Reshaping a minibinder for a MerR-like DNA binding protein

The binder covers a mostly helical surface of a MerR-like DNA binding protein from Actinomycetes, where leucines and alanines lie among charged side chains. Both the structures and the verdicts on binding come from computation, with nothing measured.

Target sequence: MSVATEAAQIRDLFEQIEEIEEVALTLSEDDVRRHKLAGVVAKALRQAPPIRPVVAGELLDLTEKTVKAWAREGVLSISAKQPRMLLDAERLHEVLHLVSDLRRAGKSRGLLDEVHRRLSDLALRDRADLAASLEQMHRGEGHVVRTG

Starting binder, 71 residues: MKSVIINEEQLERLVEKAEEYGLDPELVRRVLYYFAPGGIEITEQRIKRVAFRYIGLSDEQVKKIWELVTA

Here is the predicted structure of the unmutated complex.
């Protein structure tokens, strides 16, 4: 299968996930369907096949070398090292959105630093958000407790 | 449909006002930091999307952050 065909299949998957996200966002936080749809999104991303660096490069409009450098810096998450490097789809989805948003805002220099900084903050918040979300569900509050 | 672009200096001033809106200042900082350094346009819908993907914010918190940004 060509790199372009593989990239198109991944792009289609991400677009389908995003359609589900958009529907979920039309529902109130108290709607059980919003929770169910968020679960579908999370599961689909976790179950997505790991992605070759050259395919990620096609999606991000970056060289394979640059993608591997981003993985070494922790911006992209390595899901397998043997027999070759494969990248986590969930993290790639996050990075793709950040890169797209930054490029649309006219940012092209220092992308690695801009993305790295945001993901570092989100990664810390992700751990706190998971714990807070679980506690919020037990308390019925439905919002994030800041740990900061 | 409203949109706002803020810089990092404006972000810090908004963070200082977060408690006036009943918001945790560090929560506001992390949300707005997605947008400000890169000049990404802020809309209420984009705040909701960031909340959905990355930060479990309530609908009320999203609304208050948007009110803070547009005040």

Each design makes its replacements in the best design so far, initially the starting binder, and is compared with it.

Does D59L make this a better binder? The binder's D59, in helix 4, forms a salt bridge with target R34 and hydrogen bonds with target E29. No, it is predicted to be a worse one. No reliable bound structure emerges, but leucine cannot pair with arginine, which may explain the loss.

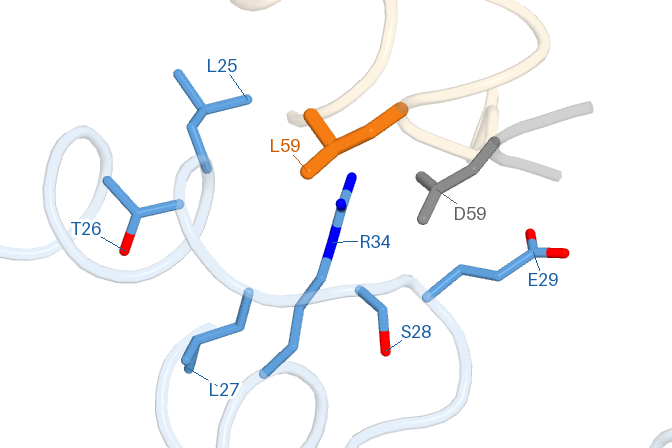
D59L near target E29 and R34, with the old side chain gray, the new one orange and target residues blue. Here and below, any dashes link polar atoms that lie close in one sampled model; the discussion ignores those that don't recur across predictions.

Does E26Q, at a helix 2 position with no steady target contact, bring about stronger binding? No, predicted binding stays about level. Glutamine makes no lasting contact either, so this charge seems to matter little.

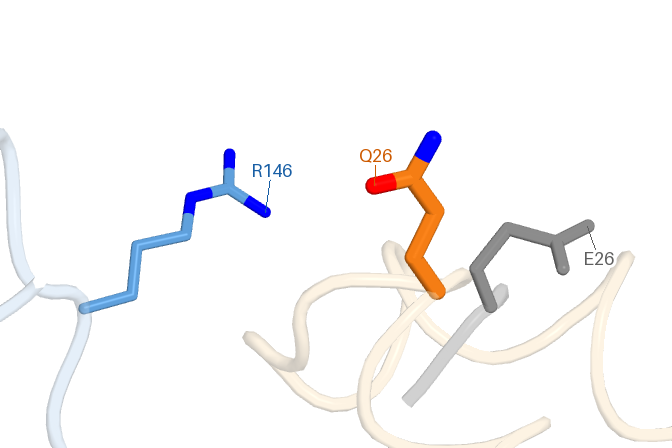
E26Q, shown with target R146.

Does Y33W/Y34F strengthen or weaken the complex? In helix 2, Y33 lies against target R117 and hydrogen bonds to it, while Y34 packs against target L98 and D101 and hydrogen bonds to D101 and R118. The pair greatly weakens the predicted complex. The binder's placement becomes uncertain. Both hydroxyls are gone and position 33 is bulkier, but neither replacement can be blamed alone.

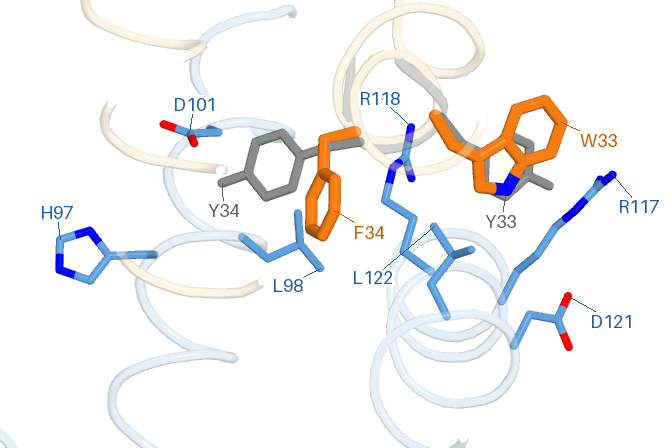
Y33W/Y34F with target L98, D101, R117 and R118.

Does K48E render the binder less effective? K48, in helix 3, rests on target L25 and hydrogen bonds to its backbone, close to the positive target R34. Yes, it is predicted to be less effective, and no dependable pose is found. Glutamate might seem to suit R34, but it cannot donate the bond to L25, a possible cost.

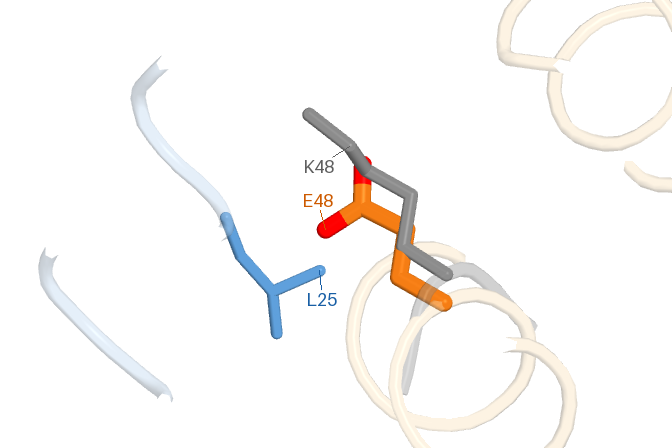
K48E beside target L25.

Does Q61N, at a helix 4 position without lasting target contact, improve the binder? No, the prediction is essentially no different. The shorter amide also finds no steady partner.

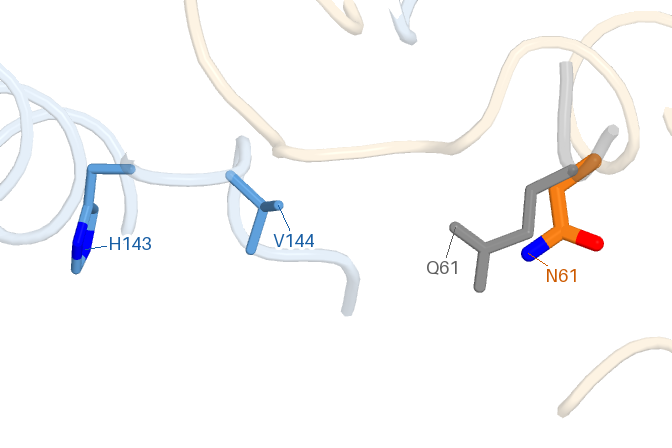
Q61N, shown with target H143 and V144.

Does Y33R, replacing the tyrosine that lies against and bonds to target R117, bring about stronger binding? Yes, much stronger binding is predicted, and this becomes the best design so far. Arginine still packs on R117, makes a backbone hydrogen bond with it, and adds packing and a salt bridge with target D121. Binder P37 also gains a backbone hydrogen bond with target R118. Reaching D121 probably outweighs the like charge of R117.

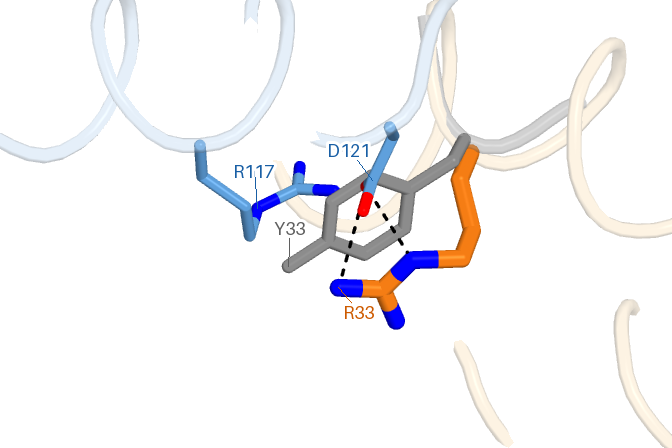
Y33R with target R117 and D121.

Does F52L/S58L strengthen or weaken the complex? F52, in helix 3, covers target E21, A24, L25 and A38, while loop residue S58 only grazes target E29. The predicted complex is far weaker. L58 now leans on E29, but L52 loses both alanines, and binder K48 loses its bond to L25. Leucine may be too small for the patch at 52, though S58L could contribute.

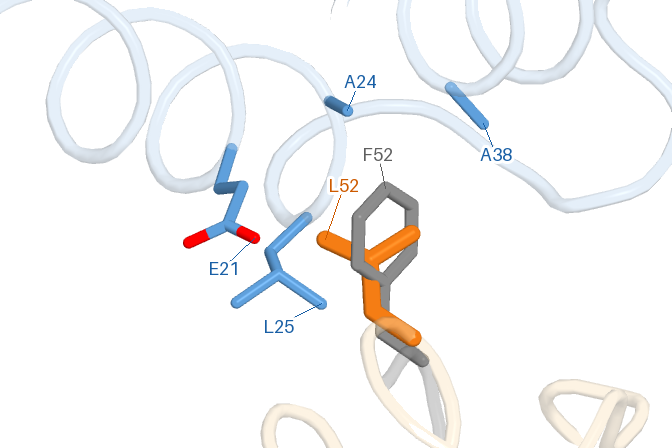
F52L with target E21, A24, L25 and A38.

Does F52W/R53Y leave the binder less effective? Next to F52 and its largely nonpolar patch, R53 forms a salt bridge with target E21 and lies against target H97, hydrogen bonding to it. No, the binder is predicted to be more effective, and both replacements carry forward. W52 keeps the whole patch and adds a hydrogen bond to E21. Y53 bonds to E21 and H97 and also packs on target H93. Binder R49 takes up a salt bridge with E21, and binder R30 and Y54 gain bonds to the target backbone, while K48 leaves L25. Rings that both pack and donate hydrogen bonds seem to suit this area, though the credit cannot be divided.

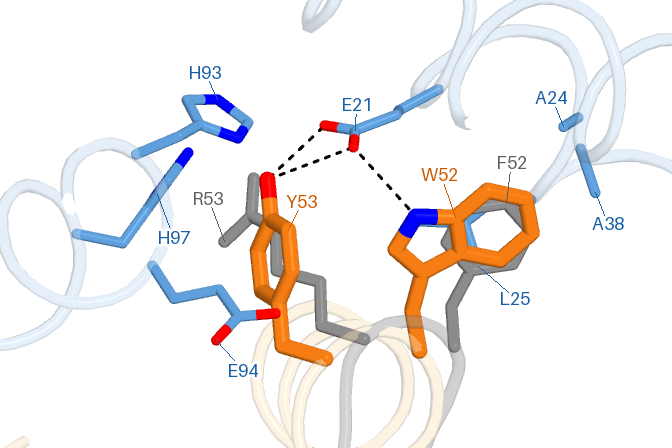
F52W/R53Y with target E21, A24, L25, A38, H93 and H97.

Does Y54F make a better binder? Y54, in helix 3, packs against target E94 and L122 and hydrogen bonds to the E94 backbone. Yes, the predictions say it does, and it joins the best design so far. Phenylalanine gives up the hydrogen bond, keeps the packing and adds target L119. A purely nonpolar ring probably sits better among these leucines.

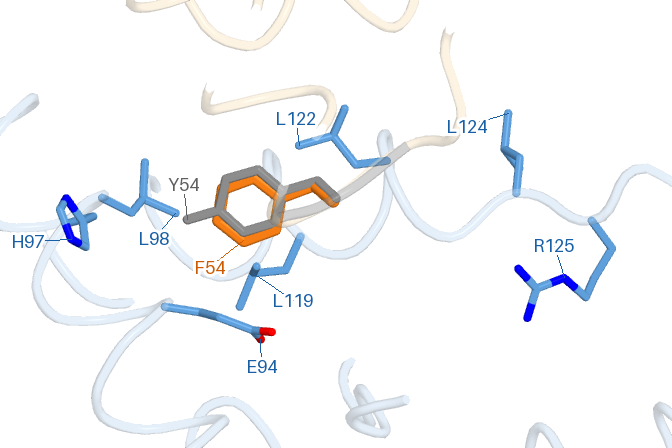
Y54F with target E94, L119 and L122.

Does A36L/D59N bring about stronger binding? Loop residue A36 just brushes target R117, and D59 holds the salt bridge to target R34. No, predicted binding weakens sharply. L36 makes backbone hydrogen bonds with target R117 and R118, and N59 hydrogen bonds with target L27, E29 and R34, but the salt bridge is gone. Losing that charge fits the D59L result, although the added bulk at 36 may also hurt.

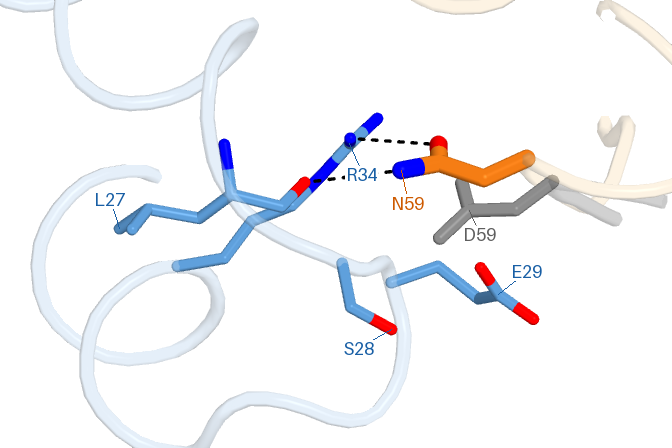
D59N with target L27, E29 and R34.

Does F54I, replacing the ring against target E94, L119 and L122, strengthen or weaken the complex? It weakens the modelled complex greatly. Isoleucine reaches only L122, while binder Y53 loses target E21 and binder R49 loses target L25. Being nonpolar is evidently not enough, and the ring's reach may also help seat its neighbors.

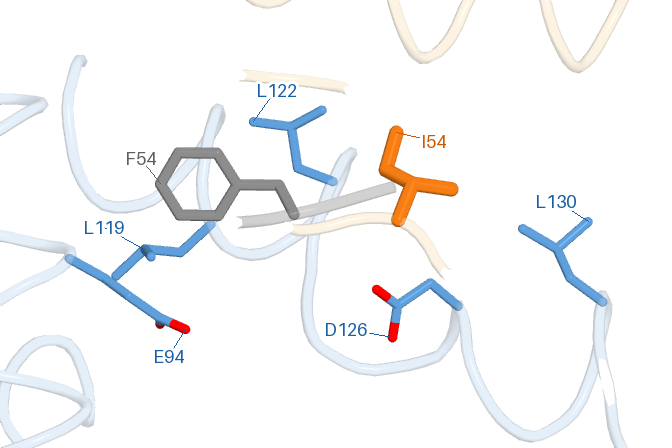
F54I with target E94, L119 and L122.

Does R30K/Y53F render the binder less effective? R30, in helix 2, hydrogen bonds to the backbone of target D121 and L122. Y53 bonds to target E21 and H97 and packs on them, H93 and E94. Yes, the prediction is a less effective binder. K30 scarcely meets its former partners, and F53 keeps its other packing but loses E21 and both hydrogen bonds. Either loss of polar contacts could be responsible.

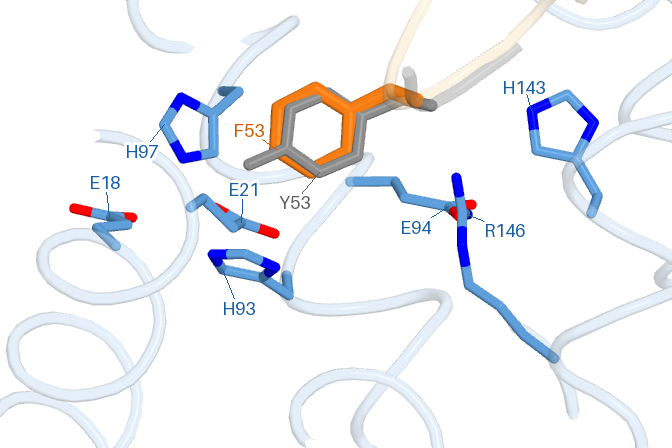
Y53F with target E21, H93, E94 and H97.

Does L14I/W52F make this a better binder? L14, in helix 1, has no steady target contact, while W52 spans target E21, A24, L25 and A38. No, a far worse one is predicted. I14 also stays off the target. F52 loses A24 and the hydrogen bond to E21, though binder K48 regains its bond to L25. This fits a preference for tryptophan, but L14I might disturb the binder's own packing.

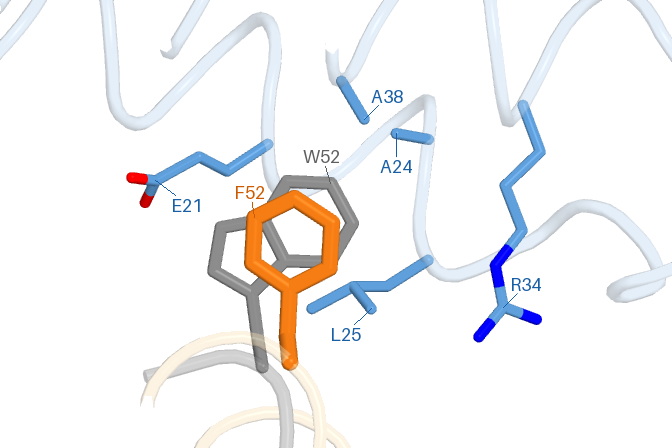
W52F with target E21, A24, L25 and A38.

Does A36K, replacing the loop alanine that brushes target R117, give stronger binding? No, computed binding falls steeply. Lysine hardly reaches target R118, and binder P37 loses its backbone bond to that residue. A long, positive side chain may unsettle the loop beside these arginines.

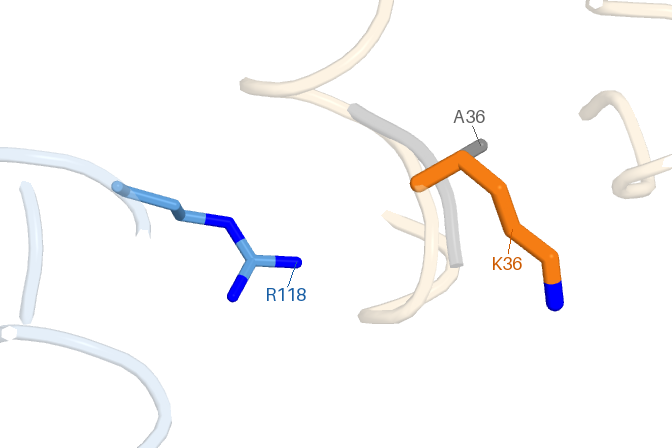
A36K near target R118, with the old binder laid onto the new pose.

Does R46Y strengthen or weaken the complex? R46, in helix 3, forms a salt bridge with target D101, close to the like-charged target R104. The predicted complex is much weaker. Tyrosine hydrogen bonds to both and packs on D101, but binder R49 and Y53 lose packing against target L25 and E94, respectively. The salt bridge appears to be worth more than relief from R104.

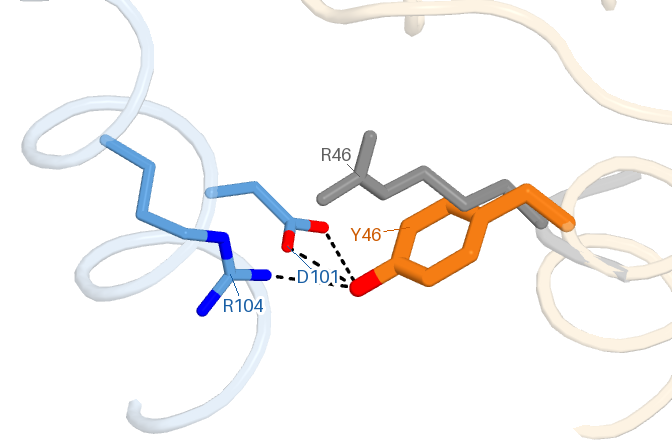
R46Y with target D101 and R104.

Does R33K make the binder less effective? R33 packs on target R117 and forms the salt bridge with target D121. Yes, it is predicted to be less effective. Lysine keeps only the backbone hydrogen bond with R117. The charge is unchanged, so arginine's longer reach and flat tip are probably what count.

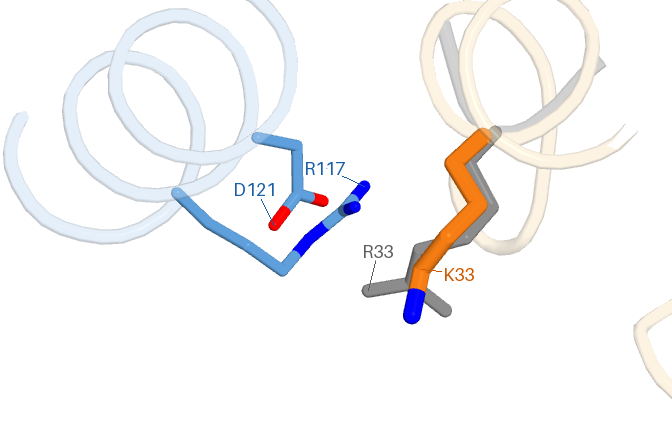
R33K with target R117 and D121.

The best design overall carries Y33R/F52W/R53Y/Y54F. It is predicted to bind far better than the starting binder, with a confidently modelled interface.

Final sequence: MKSVIINEEQLERLVEKAEEYGLDPELVRRVLRYFAPGGIEITEQRIKRVAWYFIGLSDEQVKKIWELVTA

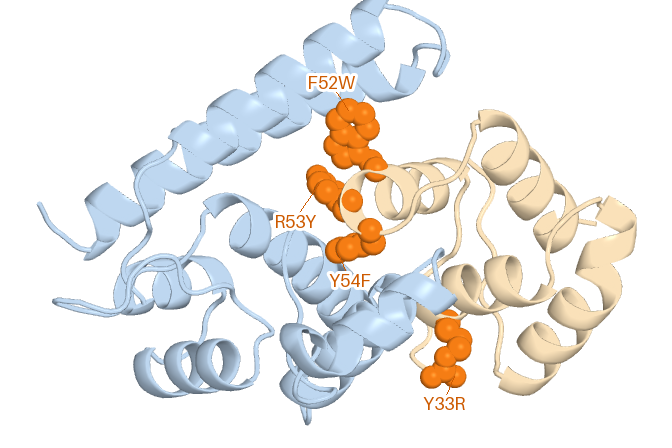
The final complex, with the target pale blue, the binder pale orange and side chains that differ from the start as orange spheres.

For this target, the predictions favor an aromatic run on binder helix 3: tryptophan at 52 over target A24, L25 and A38, tyrosine at 53 bonding to target E21 and H97, and phenylalanine at 54 against target L119 and L122. Around it they favor charge pairs, with binder R33 meeting target D121, binder R46 meeting target D101 and binder D59 meeting target R34. Binder R30 and Y34 add hydrogen bonds, although the evidence for them, as for 52 and 53, comes from paired replacements.

The predictions disfavor aliphatic side chains in place of the rings, neutral residues in place of those charge pairs, lysine at 33, glutamate at 48 and larger residues at 36. Conservative replacements at 26 and 61, which lack steady target contacts, make little predicted difference.